A nanobody against a Hymenobacter chemoreceptor zinc-binding domain-containing protein

The starting design was a nanobody (VHH) of 117 residues, seated against a mostly helical surface of its target, a chemoreceptor zinc-binding domain-containing protein from Hymenobacter. All structures and changes in binding described here were computed by a model, not measured.

Target sequence: MSDDLKQEFDAARIKHMLFKSKLRSALFGSQTAEGPIRDPQQCAFGHWLTQRVLPDFGHLSESRELDRLHTQIHREASRLLDMHHAGQQDAAIAELTEINRLADQITRLLRTMEDSVRSGR

Starting design: QVQLVESGGGLVQSGDSLRLSCTASGRLSSGTVMGWYRQAPGKRRELVADILGEPDTNYADSVKGRFTISRDNTKDTVYLQMNSLKPEDTAVYYCNAWDVVTDDDYWGKGTQVTVSS

Co-folded model of the target and the binder:
């Protein structure tokens, strides 16, 4: 019902927050698996996009933009991890600002898309 | 403004345990990651462990299996259980709270942990 949609979008927001958290932790030296950070197809949020959003809500322009931004944020995250492994840890941490900018755009699109879906568009 | 207050540090012997706690004096959002970092003299501050919510934790490789992070969501308090302590764990341990959404980043003043042989 509409409570199910809210719960679904809340879960998507959590998956997105976990991505940001894992990336920051990795840049500060944690030994977390990098595949889900680097590859949008290994990301839980990416699975949701592929299996739910694009098939069911692909008529919304927000859905396609969300997919594009999600691919972009993984590309940038992968670049930061490469910098980290090349010994440029401080520079990689400083560039988290770009990740935060992309993440804010994703968050805004999730809100807009949730509003559209819940209103029947 | 949020203030973080650490407690539980001290001087212990190799093999001992300590439990650190950190409480936020202001309100933290549900999107806040809390964690512990440490810094030994002449070293870079490094992540020890962080937690958004169980089971969403990260650990430094050097502490896996010995340290456990946990969080009381109702009290804005994070804990670090440190078992099998080694002299190389000697450092100032800092509490961190980072709001993933707003990017607000709060640090405690730190608590000294010293592990003697």

Residues are numbered sequentially along each chain, not by an antibody scheme. The binder's CDR3 lay along a target helix, with Trp98 against target Lys20, Ser21 and Arg24, and Val100 against target Met17 and Lys20. Binder Asn96 and Asp105 also engaged that arginine. In CDR2, Leu52 and Asp56 rested on target Leu18, while Asp50 and Asn58 hydrogen-bonded to target Ser25. From the framework, Tyr37 and Leu47 met target Phe28, and Arg44 formed a salt bridge with target Asp90.

Each step made substitutions in the template, meaning the best binder design up to that point.

After Gly31→Phe, the binder was predicted to bind much as before. In CDR1, the glycine had only grazed target Met17, and the new ring settled against it. Aromatic rings generally pair well with methionine, but this added contact brought no clear gain, and the starting design remained the template.

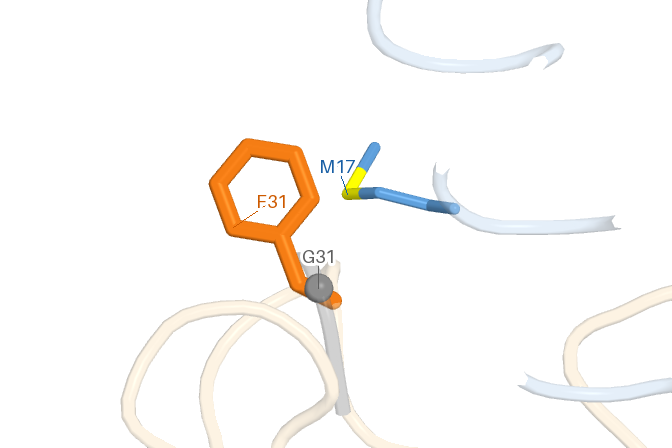
Binder Gly31→Phe beside target Met17, with the old residue in gray, the new side chain in orange and target residues in blue. Each close-up shows one of several predicted models, with close polar atoms joined by dashes; a bond that most other predictions lack is treated as absent in the text.

Leu52→Phe was flagged as raising predicted affinity. The CDR2 leucine had rested on target Leu18, whereas phenylalanine reached target Met17 as well. The broader ring probably covered this hydrophobic stretch of helix more fully. Elsewhere, binder Tyr59 gained a backbone-to-backbone hydrogen bond with target Gln31. The Phe52 design became the template.

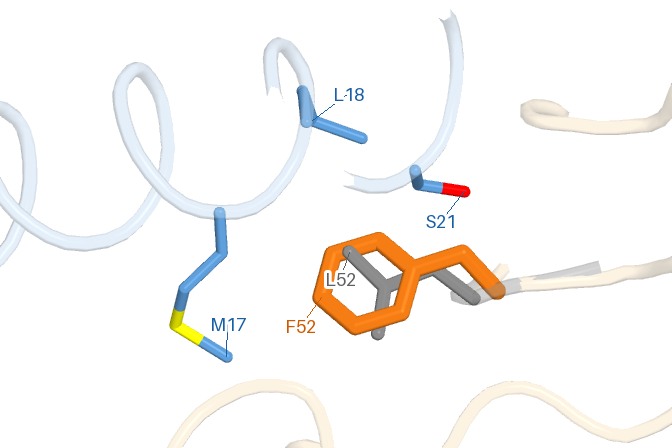
Binder Leu52→Phe with target Met17, Leu18 and Ser21.

The Asp50→Gly variant was judged strongly detrimental to predicted binding. Removing this CDR2 side chain removed its hydrogen bond to target Ser25. Binder Asn58 also lost its packing against that serine, binder Trp98 came away from target Ser21, and binder Tyr59 lost its new backbone bond. The spread of these losses suggested that the aspartate helped seat the surrounding interface, and it was retained.

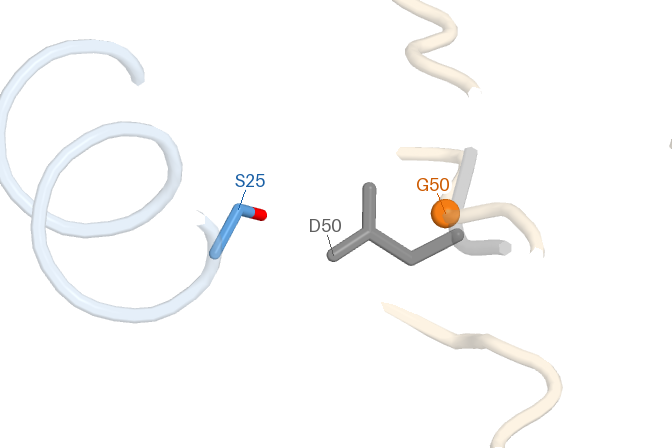
Binder Asp50→Gly with target Ser25.

With Asp50→Gln in place, modelled binding was far weaker than for the template. Where aspartate had bonded to target Ser25, the glutamine variant could not be placed reliably, so its contacts were unknown. Glutamine can form hydrogen bonds but is longer and uncharged, which suggested that polarity alone was not enough here. The template was unchanged.

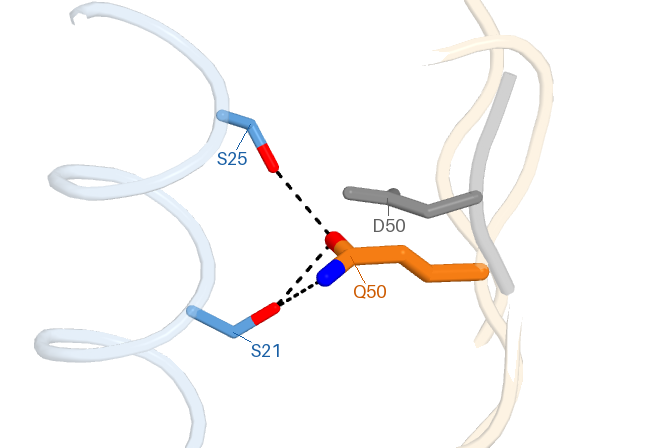
Binder Asp50→Gln with target Ser21 and Ser25.

Tyr59→Leu left the binder's predicted hold on the target looser than the template's. The CDR2 tyrosine had bonded through its backbone to target Gln31, while leucine only brushed target Ser30. Leucine has the same backbone groups, so the tyrosine side chain may have helped position them. Farther away, binder Asp103 lost both a salt bridge to target Lys20 and its proximity to target Asp104. The template kept Tyr59.

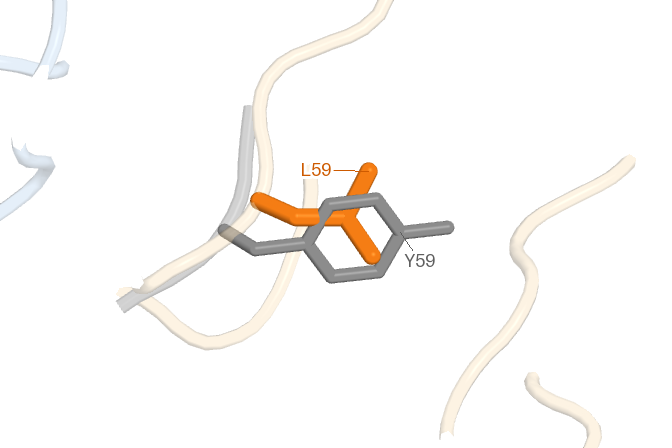
Binder Tyr59→Leu, with no target residue near enough to be drawn.

Under Asn96→Asp, computed affinity held steady. At this CDR3 position, a hydrogen bond to target Arg24 became a salt bridge. The arginine already had a charged partner in binder Asp105, and the cost of stripping water from another carboxylate may have offset the extra attraction. The substitution was not carried forward.

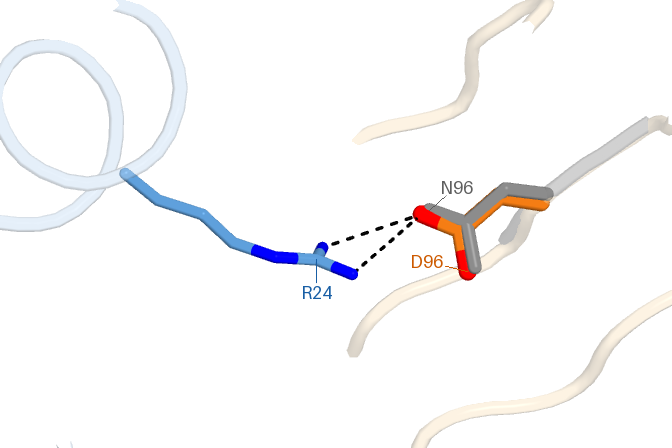
Binder Asn96→Asp with target Arg24.

After Phe52→Lys and Thr57→Val together, the binder was expected to bind far more loosely. In CDR2, phenylalanine had covered target Met17 and Leu18, but lysine scarcely reached the methionine, and valine lost the threonine's faint touch on target Lys22. Packing also disappeared between binder Asp56 and target Leu18, and between binder Asn58 and target Ser25. Placing a charge on a hydrophobic patch was a plausible cause, although neither substitution was tested alone. Both were discarded.

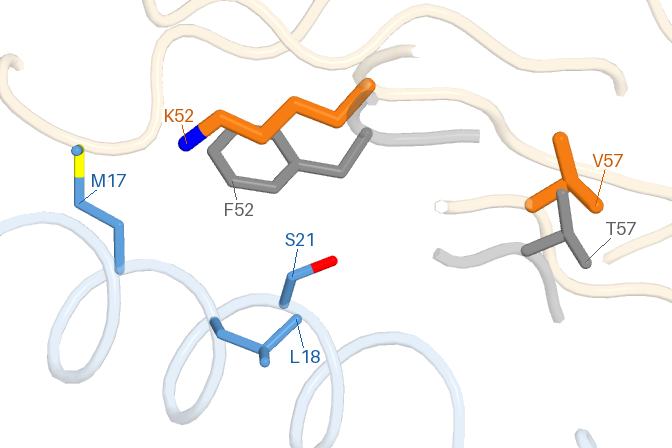
Binder Phe52→Lys and Thr57→Val with target Met17, Leu18 and Ser21.

The pair Asp56→Phe and Asp105→Val was flagged as sharply lowering predicted affinity. In the template, Asp56 of CDR2 lay against target Leu18, and Asp105 of CDR3 formed a salt bridge with target Arg24. The variant yielded no dependable model of the complex. Valine could not have kept the salt bridge, but the share of the loss due to each substitution was unknown, and neither was kept.

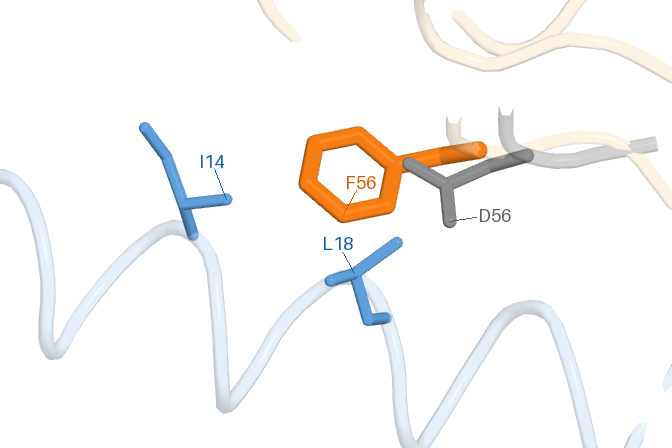
Binder Asp56→Phe with target Ile14 and Leu18.

For the variant combining Asp50→Gly and Asn58→Tyr, the computed verdict was strongly detrimental. The tyrosine lay against target Lys22 and Ser25 without the hydrogen bonds that asparagine had made to them, and glycine again offered no lasting contact. Binder Trp98 lost its packing with target Ser21, and binder Asp103 parted from target Lys20 and Asp104. Since Asp50→Gly alone had already been very costly, this step showed only that the tyrosine did not rescue it. The template stood.

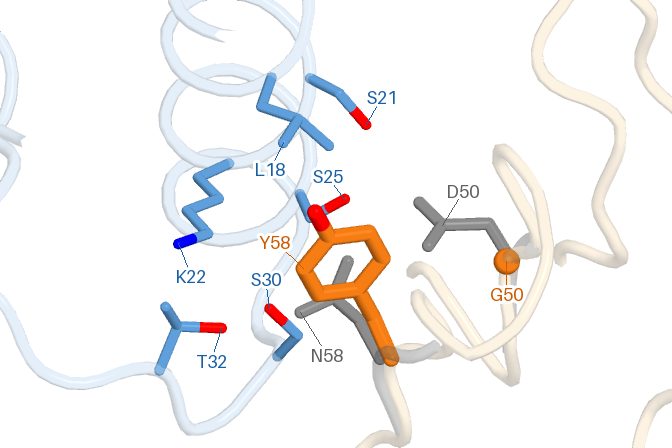
Binder Asn58→Tyr and Asp50→Gly with target residues including Lys22 and Ser25.

With Phe52→Tyr and Val101→Leu in place, predicted binding was weaker than for the template. Tyrosine covered target Met17 and Leu18 as phenylalanine had. In CDR3, valine had nestled against target Met17, whereas leucine only skimmed it and target Asp104. Either a hydroxyl near a hydrophobic surface or a poorer fit of the leucine could have been responsible, and the pair was set aside.

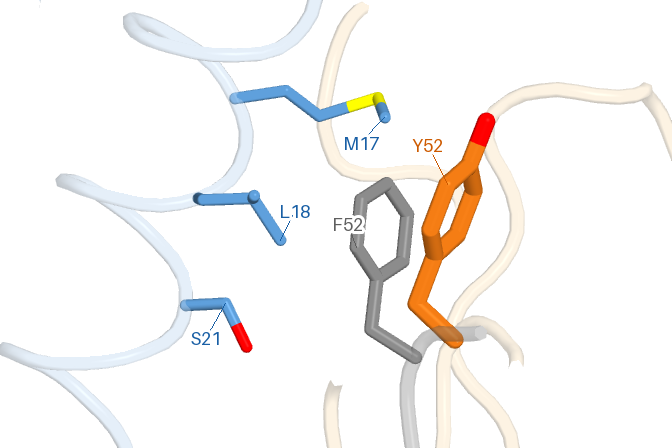
Binder Phe52→Tyr with target Met17, Leu18 and Ser21.

Val101→Thr left the modelled hold on the target as it was. Threonine, similar to valine in shape but more polar, traded the packing against target Met17 for glancing contact with it and target Asp104. That packing therefore seemed to matter little, and its loss alone was unlikely to explain the previous step. The template kept valine.

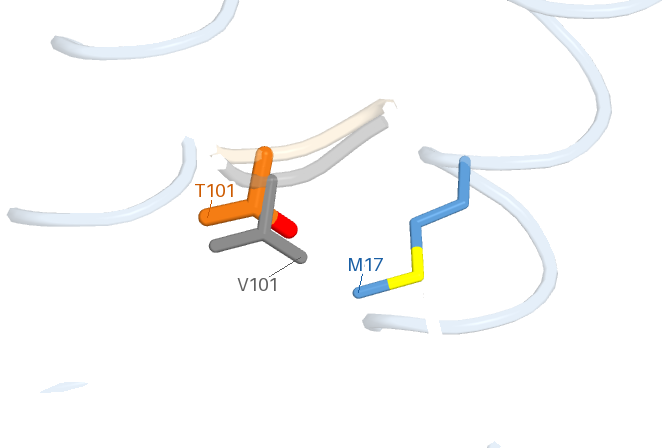
Binder Val101→Thr with target Met17.

Under Asp105→Trp, predicted affinity fell steeply. The aspartate had paired with target Arg24, and with tryptophan there the binder had no reliable placement. Lost charge, added bulk or both could have been at fault. Together with the earlier variant carrying valine here, this pointed to a need for the salt bridge, and binder Asp105 stayed.

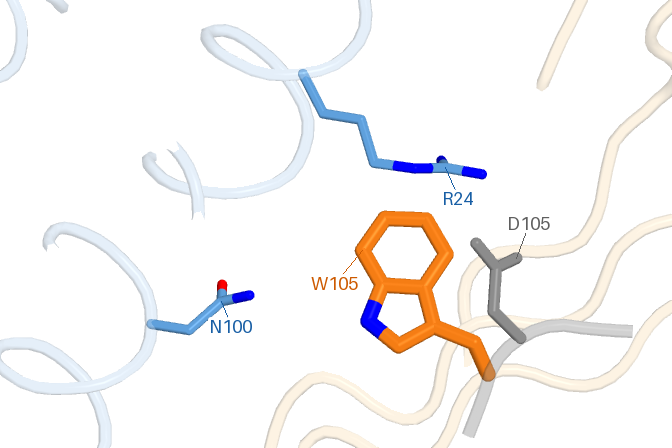
Binder Asp105→Trp with target Arg24 and Asn100.

After Asp50→Tyr, the binder was predicted to bind much more loosely. A large ring replaced the short side chain that had bonded to target Ser25, and the resulting complex was too uncertain to interpret. Glycine, glutamine and tyrosine had now all fared badly, suggesting that this site needed the particular reach and hydrogen-bonding chemistry of aspartate. The template was unchanged.

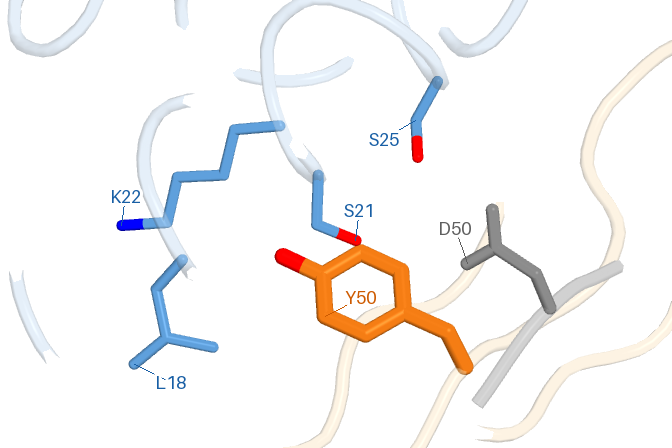
Binder Asp50→Tyr with target Leu18, Ser21, Lys22 and Ser25.

Asp103→Asn registered a rise in computed affinity. In the template, this CDR3 aspartate formed a salt bridge with target Lys20 but also sat close to the negative charge of target Asp104. Asparagine held the lysine through a hydrogen bond and still rested against target Asn100. Relief from repulsion probably outweighed the lost salt bridge, a reason to inspect all the neighbours of a charged residue. This design, carrying Phe52 and Asn103, became the template.

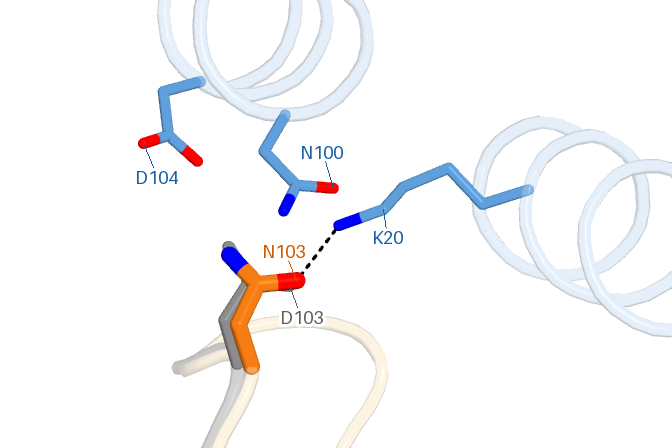
Binder Asp103→Asn with target Lys20, Asn100 and Asp104.

The Val100→Tyr variant was judged highly detrimental to modelled binding. Tyrosine kept the contact with target Met17 and the backbone hydrogen bond to target Lys20, but lost valine's packing against that lysine. Binder Tyr37 gained a hydrogen bond to target Arg24, yet binder Leu47, Phe52 and Tyr59 lost their contacts with target Ser30, Leu18 and Gln31, respectively. The large ring may have shifted the binder's whole seating, and the substitution was dropped.

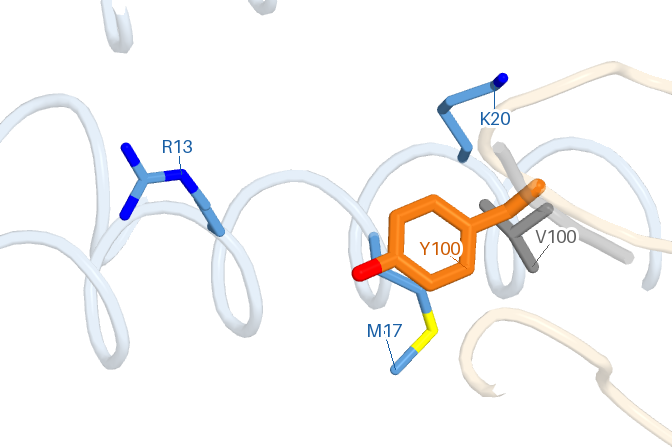
Binder Val100→Tyr with target Arg13, Met17 and Lys20.

With Val101→Thr in place, this time alongside binder Asn103, predicted binding was about the same as for the template. Firm contact with target Met17 again gave way to a light touch on it and target Asp104. Threonine was thus tolerated in both backgrounds without offering a gain, and valine remained.

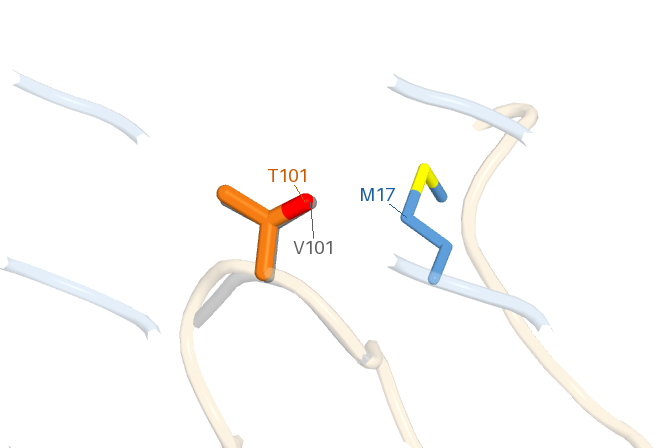
Binder Val101→Thr beside target Met17.

Gly31→Phe and Gly53→Leu together left the predicted hold on the target tighter than the template's. Binder Gly31 had only grazed target Met17, and Gly53 in CDR2 had made no lasting contact. Now the phenylalanine lay against target Ile14 and Met17, and the leucine joined it on the isoleucine, which plausibly buried more hydrophobic surface. Gly31→Phe alone had made little difference in the starting design, but Gly53→Leu was never tested alone, so the gain could not be assigned to either. Both were carried forward.

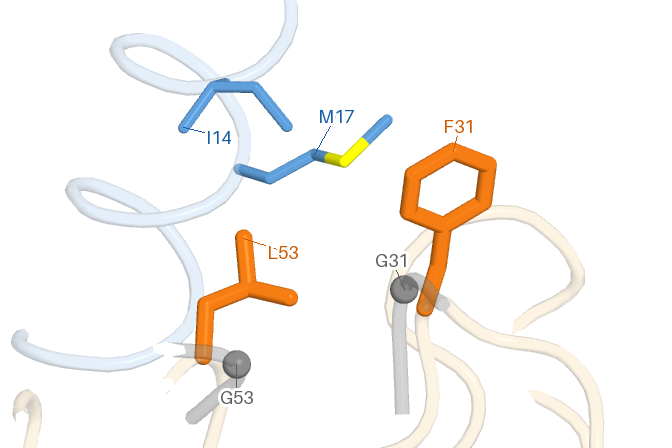
Binder Gly31→Phe and Gly53→Leu with target Ile14 and Met17.

The best design overall combined Gly31→Phe, Leu52→Phe, Gly53→Leu and Asp103→Asn. It was predicted to bind far better than the starting design, and its interface was modelled with confidence.

Final design: QVQLVESGGGLVQSGDSLRLSCTASGRLSSFTVMGWYRQAPGKRRELVADIFLEPDTNYADSVKGRFTISRDNTKDTVYLQMNSLKPEDTAVYYCNAWDVVTNDDYWGKGTQVTVSS

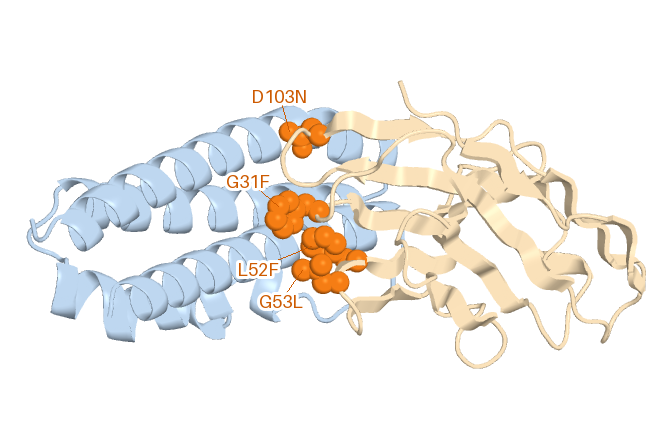
The whole final complex, with the target in pale blue, the binder in pale orange and the side chains that differ from the start as orange spheres.

Against this target, the predictions favored hydrophobic cover for target Ile14, Met17 and Leu18, supplied by binder Phe52 and the pairing of Phe31 with Leu53. Farther along the helix they favored short acidic side chains, with binder Asp50 facing target Ser25 and binder Asp105 facing target Arg24. Near target Lys20 they preferred a compact valine at binder position 100 and, with target Asp104 close by, a neutral asparagine at binder position 103. Tyrosine was preferred to leucine at binder position 59, while positions 96 and 101 each tolerated a replacement of similar shape. Binder Trp98 and the framework residues Tyr37, Arg44 and Leu47 remained in the interface but were never varied.

The predictions argued against replacing binder Asp50 or Asp105, putting a bulky ring at binder position 100, or leaving a negative charge beside target Asp104. Lysine and tyrosine at binder position 52 also looked unfavorable, though each was seen only alongside another substitution.